Researcher: The target is an 8-oxo-dGTP diphosphatase from a viral metagenome, possibly a single domain of it: MKVACGIMFDNANKILMGLRSDKGQNPNFWEFPGGKCEANETLEDCLHREWMEELNLKIKIEKLLHVSKSEDIECYFFIGKILDLGNLHVNVHQYVSFYDIEQLNQIRLFEDDRNIIPLLKN

The starting design is this nanobody: EVQLQESGGGLVQAGGSLRLSCAASGSISSYNLMGWYRQAPGKQREVVAVINSGGNTNYVDSVKGRFTISRDNAKNTVYLQMNSLKPEDTAVYYCNVFDVRGGGSDEWGKGTLVTVSS

The predicted pose of the binder on its target:
Amino acid sequence: MKVACGIMFDNANKILMGLRSDKGQNPNFWEFPGGKCEANETLEDCLHREWMEELNLKIKIEKLLHVSKSEDIECYFFIGKILDLGNLHVNVHQYVSFYDIEQLNQIRLFEDDRNIIPLLKN
Amino acid sequence: EVQLQESGGGLVQAGGSLRLSCAASGSISSYNLMGWYRQAPGKQREVVAVINSGGNTNYVDSVKGRFTISRDNAKNTVYLQMNSLKPEDTAVYYCNVFDVRGGGSDEWGKGTLVTVSS
């Protein structure tokens, strides 16, 4: 199963993180927003679609940063920027919040997501 | 504007080694993330290895334990040591430097072909 995840910066160089729903699998973790890739879509198309569905945001994908594999799941971490926050609508997550890179060490993350943080620092 | 030039590609038999170099025309110290990407025929460009300015690295699983990325800021150069090469490693390899922070610019090299024969 392929999953696309977005490490997306706003105009103040903060990263948008989503707090997962308190219901369902793996509740109450902060995540880089994204979702499962559907049949016949590219990973980049998947990420664009998921960010529109979950957040109502248009993004610019700059590059693929990292791929992590865990059991049956391949997570593709893309880096880029949010084009306009004026349309933000939180449709899936409990909350979204904007973090400096240093603040990411202080929130509850999946291990694979936490392993990304050192690459984002100077 | 930094220009990147890859070298060290070529034809090698499976199990062999190559070292790729990426020389920059100027200082790369302002770019906090550097990497090697590859593109096989008919496939999308994929990340191979990345390194930040502090020396933290990350690798795609298929090359872990076989490839080593390094950087030398004094020489404005990024390296990829490729050991235990497999036919699946055949691709054009691209060097990239990138400023991770919001809307940052990047630069790509022109690529160097690596062919691994069985």

With each chain numbered sequentially, how does it sit?

Modeller: It covers a target strand running through Lys63 to His66 and the helix end around Pro118 and Leu119. Its CDR2 meets that helix, while framework Tyr37 and Val47 lie along the strand. In CDR3, Phe98 rests against the target's Glu62, Lys63 and Ile79, and Arg101 and Asp106 form salt bridges. The structures and binding effects here are plausible, but all are computed, not measured.

Researcher: What happens with valine in place of the binder's Leu33 and lysine in place of Arg101?

Modeller: A large predicted loss. Leu33 only grazes the target's Leu65 and Leu119, and Arg101 pairs with its Glu102. The variant has no reliable placement, so it is unclear which of these conservative mutations is responsible.

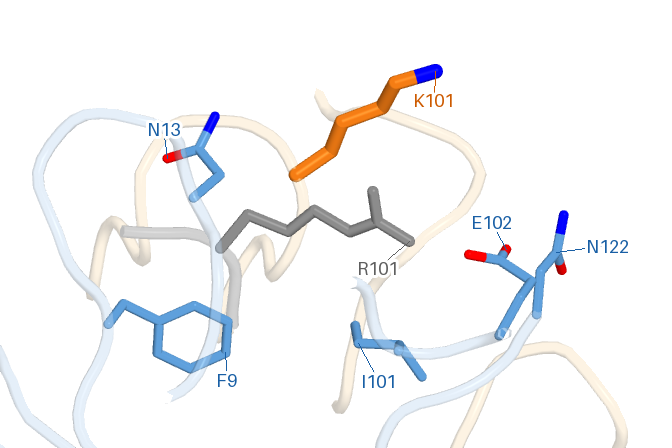
Lysine in place of Arg101 near the target's Ile101 and Glu102, with the old side chain gray, the new one orange and target residues blue. Only one of the repeated predictions is pictured each time, with dashes for its possible hydrogen bonds; some don't hold up in repeat predictions, and the text doesn't count them.

Researcher: And tyrosine in place of Arg101, alone?

Modeller: Predicted affinity is about the same. The salt bridge goes, but the ring lies against the target's Asn13, Ile101 and Asn122 and hydrogen-bonds to its Leu120 backbone. That looks like an even trade, and the starting design stays.

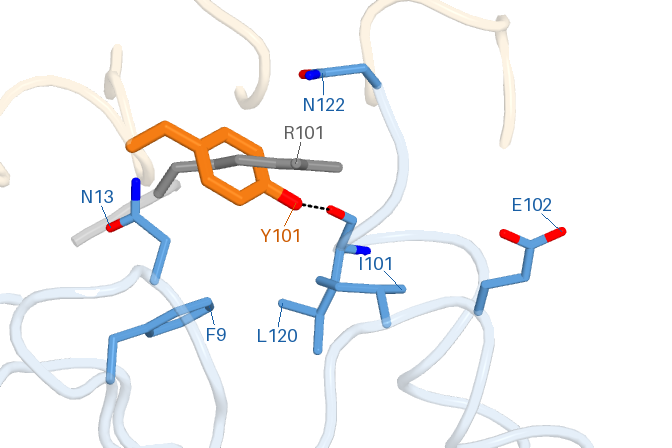
Tyrosine in place of Arg101, with the target's Asn13, Ile101, Glu102 and Leu120.

Researcher: How about asparagine in place of Gly103 and glycine in place of Asp106?

Modeller: This variant is expected to be a much weaker binder, and its position is uncertain. Originally, Gly103 brushes the target's Lys81 and Asp106 pairs with its Lys63. Losing that charge pair or altering CDR3's flexibility could be the cause.

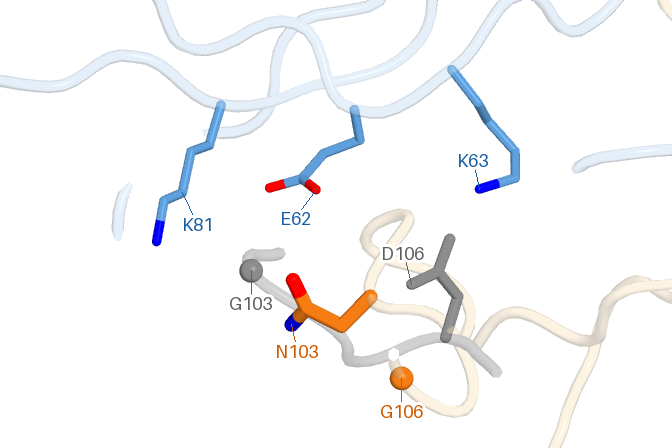
Asparagine in place of Gly103 and glycine in place of Asp106, near the target's Lys63 and Lys81.

Researcher: What about tyrosine in place of Asn52, with alanine in place of Arg101?

Modeller: Predicted affinity is far lower, with no convincing complex. Asn52 hydrogen-bonds to the target's backbone at Pro118 and Lys121, which a bulky ring would struggle to reproduce. Alanine also gives up the bridge to the target's Glu102, so either may matter.

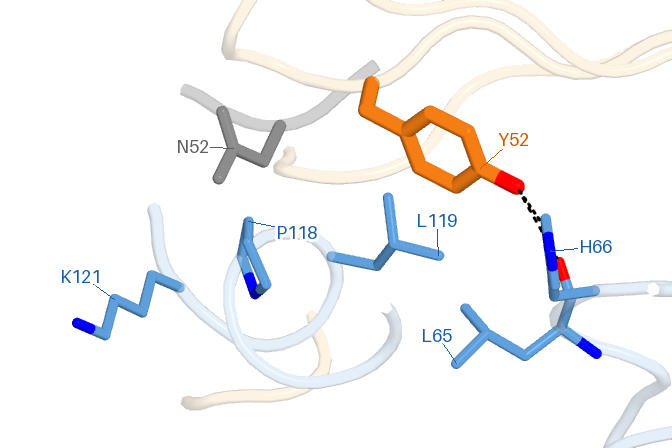
Tyrosine in place of Asn52, with the target's Pro118, Leu119 and Lys121.

Researcher: Take leucine in place of Asn52 and aspartate in place of Phe98.

Modeller: The result is a large predicted loss, without a dependable structure. Leucine's side chain cannot make Asn52's hydrogen bonds, and aspartate swaps a ring for a negative charge near the target's Glu62 and Ile79. Both are plausible causes.

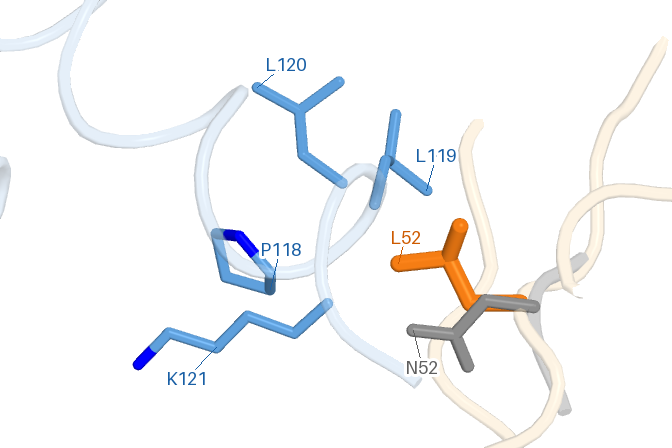
Leucine in place of Asn52, beside the target's Pro118 to Lys121.

Researcher: And tyrosine in place of Val50, with alanine in place of Phe98?

Modeller: The pair is expected to make a far weaker binder, with no settled arrangement on the target. Tyrosine may be too big where Val50 meets the target's Leu119, while alanine removes the ring lying on its Lys63 and Ile79. The starting design is still the best so far.

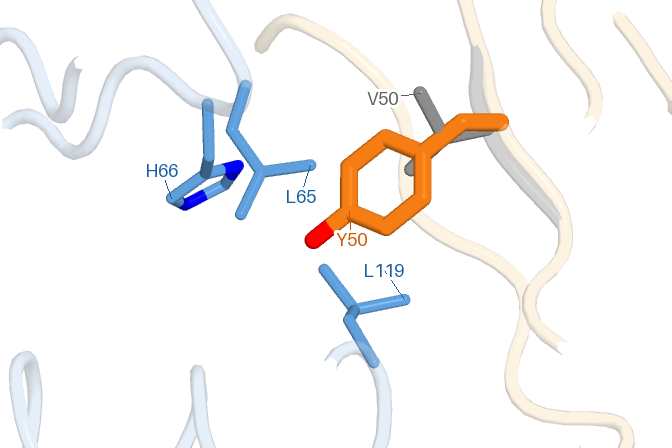
Tyrosine in place of Val50, with the target's Leu65, His66 and Leu119.

Researcher: What does aspartate in place of Asn96 do, together with tyrosine in place of Arg101?

Modeller: It brings a predicted gain, and both mutations carry forward. Asn96 hardly reaches the target's Lys63, whereas Asp96 forms a salt bridge with it as the one from Asp106 disappears. Tyr101 rests on the target's Phe9, Asn13 and Ile101. Since tyrosine alone changes little, the aspartate probably makes the difference, perhaps as a better-placed partner for that lysine.

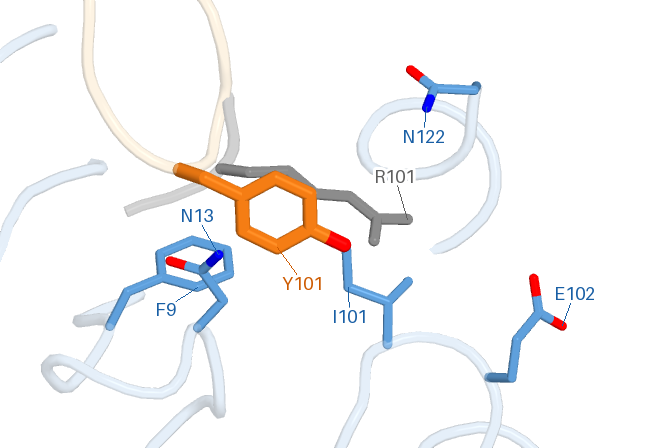
Tyrosine in place of Arg101, with the target's Phe9, Asn13 and Ile101.

Researcher: From there, what about serine in place of Tyr101?

Modeller: Predicted affinity is much lower, and the variant cannot be placed reliably. Serine is probably too short to cover the target's Phe9, Asn13 and Ile101. Arginine and tyrosine, which both serve here, share a long reach. Tyr101 stays.

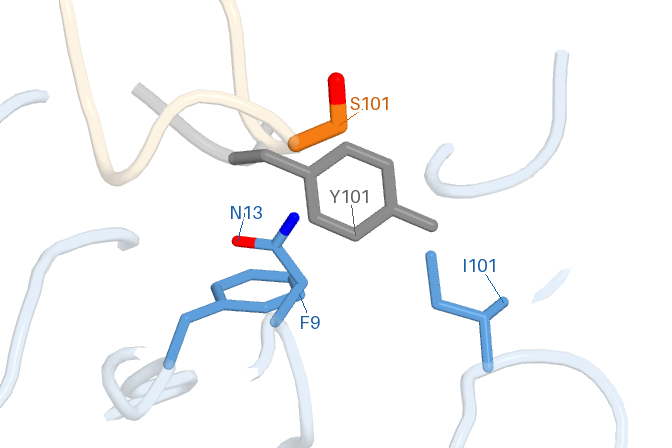
Serine in place of Tyr101, with the target's Phe9, Asn13 and Ile101.

Researcher: And alanine in place of Asn58?

Modeller: This is expected to be a stronger binder and becomes the best design so far. Alanine keeps Asn58's packing against the target's His66 and Leu119 but drops its hydrogen bond to His66. The contacts alone don't explain that, though burying a polar amide may cost more than the bond repays.

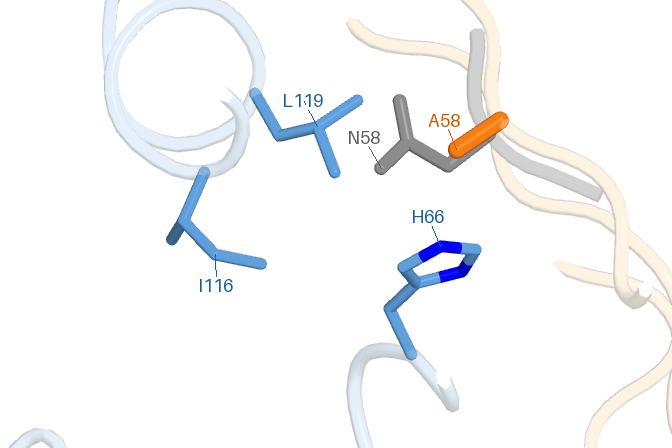
Alanine in place of Asn58, with the target's His66 and Leu119.

Researcher: How does serine in place of Asn56 fare with arginine in place of Phe98?

Modeller: There is a large predicted loss and no trustworthy placement. Asn56 leans on the target's Pro118, and Phe98 now lies on its Lys63 and Leu65. Serine offers less surface, and arginine would bring positive charge beside a lysine, but their effects cannot be separated.

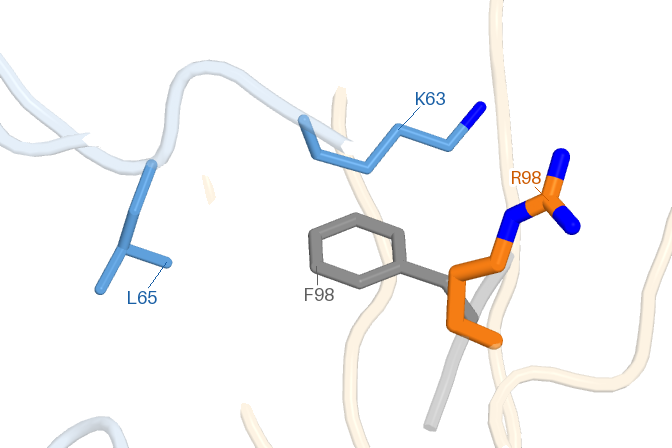
Arginine in place of Phe98, with the target's Lys63 and Leu65.

Researcher: What about serine in place of Asp96?

Modeller: Predicted affinity is far lower. Serine still hydrogen-bonds to the target's Lys63, but the salt bridge is gone. Further along CDR3, Val100 leaves the target's Ile79 and Leu120, and Tyr101 leaves its Phe9. This suggests the charge itself matters and may help position the loop, so Asp96 stays.

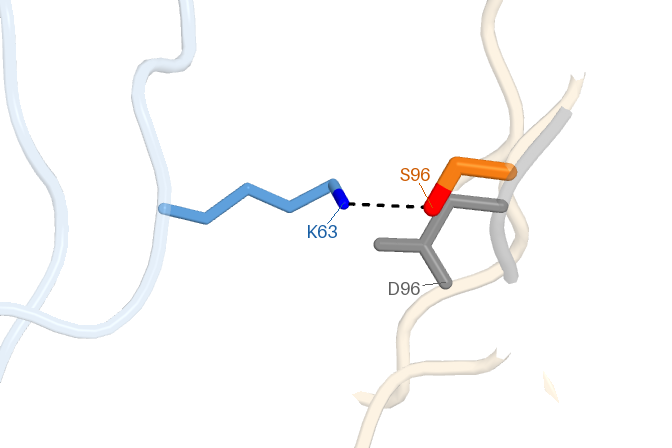
Serine in place of Asp96, with the target's Lys63.

Researcher: And leucine in place of Phe98, with lysine in place of Gly102?

Modeller: That gives a predicted loss, so neither is kept. Leu98 meets the target's Ile79 instead of the Lys63 and Leu65 that the ring covers. Lys102, like the glycine, only skims the target's Lys81. Reduced packing or neighbouring positive charges could account for it.

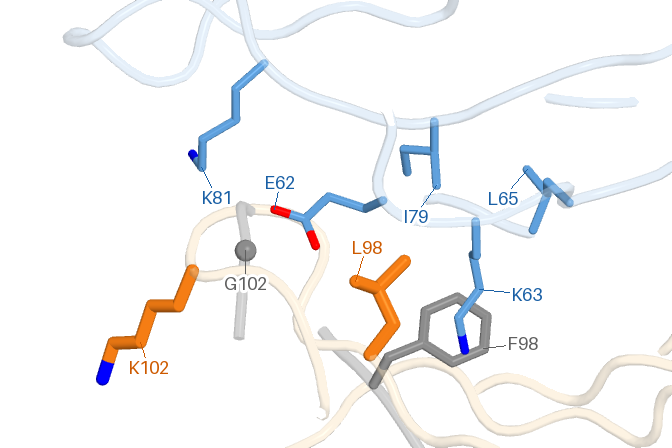
Leucine in place of Phe98 and lysine in place of Gly102, with the target's Lys63, Leu65, Ile79 and Lys81.

Researcher: Consider leucine in place of Asn32 and tyrosine in place of Phe98.

Modeller: The variant is expected to be a much weaker binder, and its placement is doubtful. Leucine lacks the amide of Asn32, which hydrogen-bonds to the target's Asn122, while tyrosine adds a hydroxyl to the ring on its Lys63 and Leu65. This pair alone cannot show which matters.

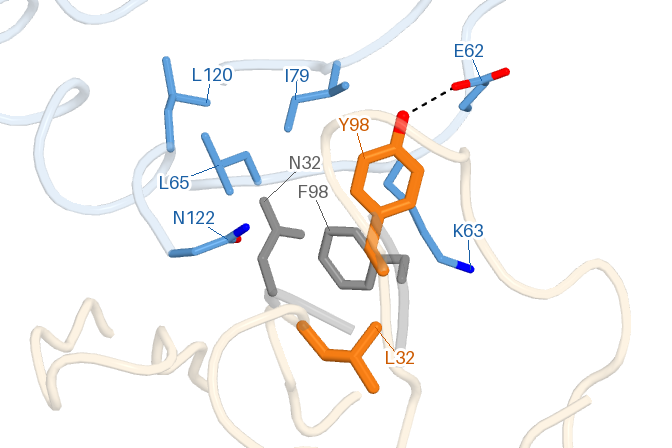
Leucine in place of Asn32 and tyrosine in place of Phe98, with the target's Lys63, Leu65 and Asn122.

Researcher: What about isoleucine in place of Leu33?

Modeller: Predicted affinity is higher, making this the best design so far. Both side chains rest on the target's Leu65, though isoleucine's different branching may fit better. CDR1 also adjusts: Tyr31 now touches the target's Asn122, and Asn32 loses its hydrogen bond there, so that bond seems dispensable.

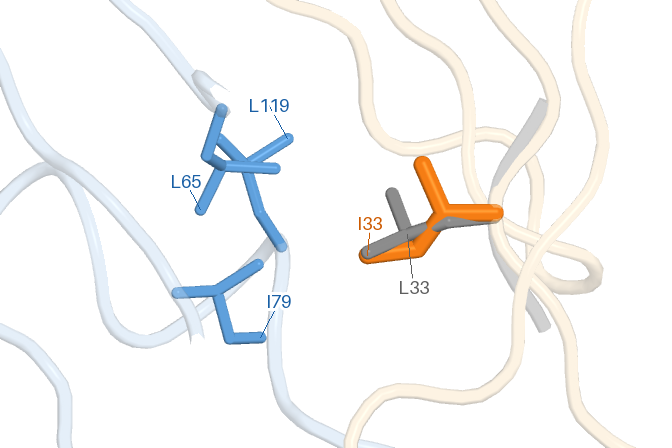
Isoleucine in place of Leu33, with the target's Leu65, Ile79 and Leu119.

Researcher: And aspartate in place of Phe98, with phenylalanine in place of Val100?

Modeller: A large predicted loss follows, with no credible complex. Val100 nestles among the target's Phe9, Ile79 and Leu120, where a ring may not fit. Aspartate again removes the aromatic surface at binder position 98, though never as a lone mutation.

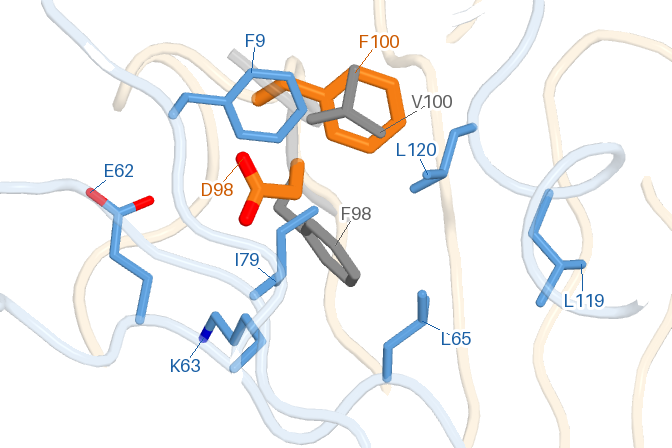
Aspartate in place of Phe98 and phenylalanine in place of Val100, with the target's Phe9, Lys63, Ile79 and Leu120.

Researcher: How about isoleucine in place of Asn56 and tyrosine in place of Phe98?

Modeller: Together they give a predicted gain, and both are kept. Ile56 retains the contact with the target's Pro118, a nonpolar surface that should suit it. Tyr98 trades the target's Leu65 for Glu62 and Ile79, stays on Lys63, and hydrogen-bonds to Glu62. Framework Trp108 also reaches that lysine. Neither mutation can take sole credit, but tyrosine is evidently tolerated here, which casts suspicion on Leu32 in the earlier pairing.

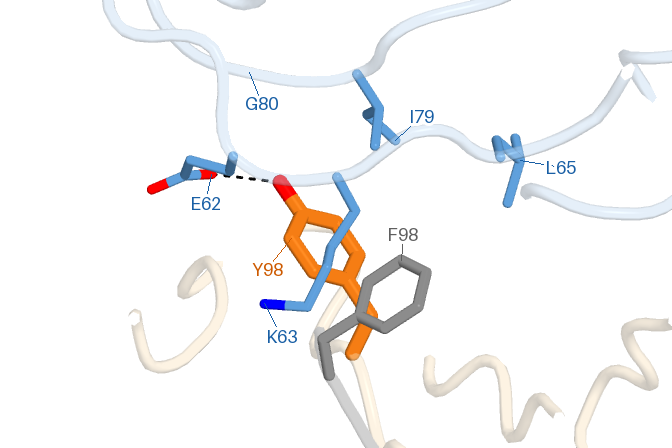
Tyrosine in place of Phe98, with the target's Glu62, Lys63, Leu65 and Ile79.

Researcher: Which design is best overall?

Modeller: That last variant, with Ile33, Ile56, Ala58, Asp96, Tyr98 and Tyr101. Its interface is confidently modelled, and it is expected to be a far stronger binder than the start.

Its sequence is: EVQLQESGGGLVQAGGSLRLSCAASGSISSYNIMGWYRQAPGKQREVVAVINSGGITAYVDSVKGRFTISRDNAKNTVYLQMNSLKPEDTAVYYCDVYDVYGGGSDEWGKGTLVTVSS

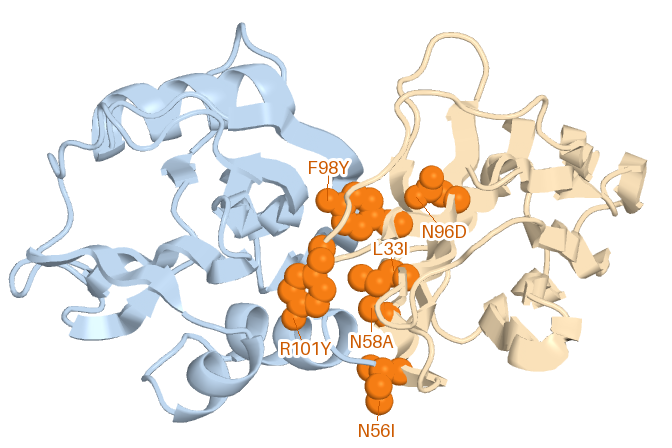
The whole final complex, with the target pale blue, the binder pale orange and the changed side chains as orange spheres.

Researcher: What does this target want from a binder?

Modeller: The predictions favor a negative charge at binder position 96, paired with the target's Lys63, and an aromatic ring at 98 lying over that lysine, with tyrosine also reaching Glu62. They favor a large side chain at binder position 101, such as tyrosine against the target's Phe9, Asn13 and Ile101. Small to medium nonpolar residues at binder positions 33, 50, 56, 58 and 100 cover the target's Leu65, His66 and Pro118 to Leu120, while the binder's Tyr37 and Asn52 hydrogen-bond to the target's backbone.

The clearest thing to avoid is serine at binder position 96 or 101, each a large predicted loss alone. Replacing Asn52, putting leucine at 32 or rings at 50 or 100, and removing the ring at 98 also look unfavorable, although that evidence comes only from paired mutations.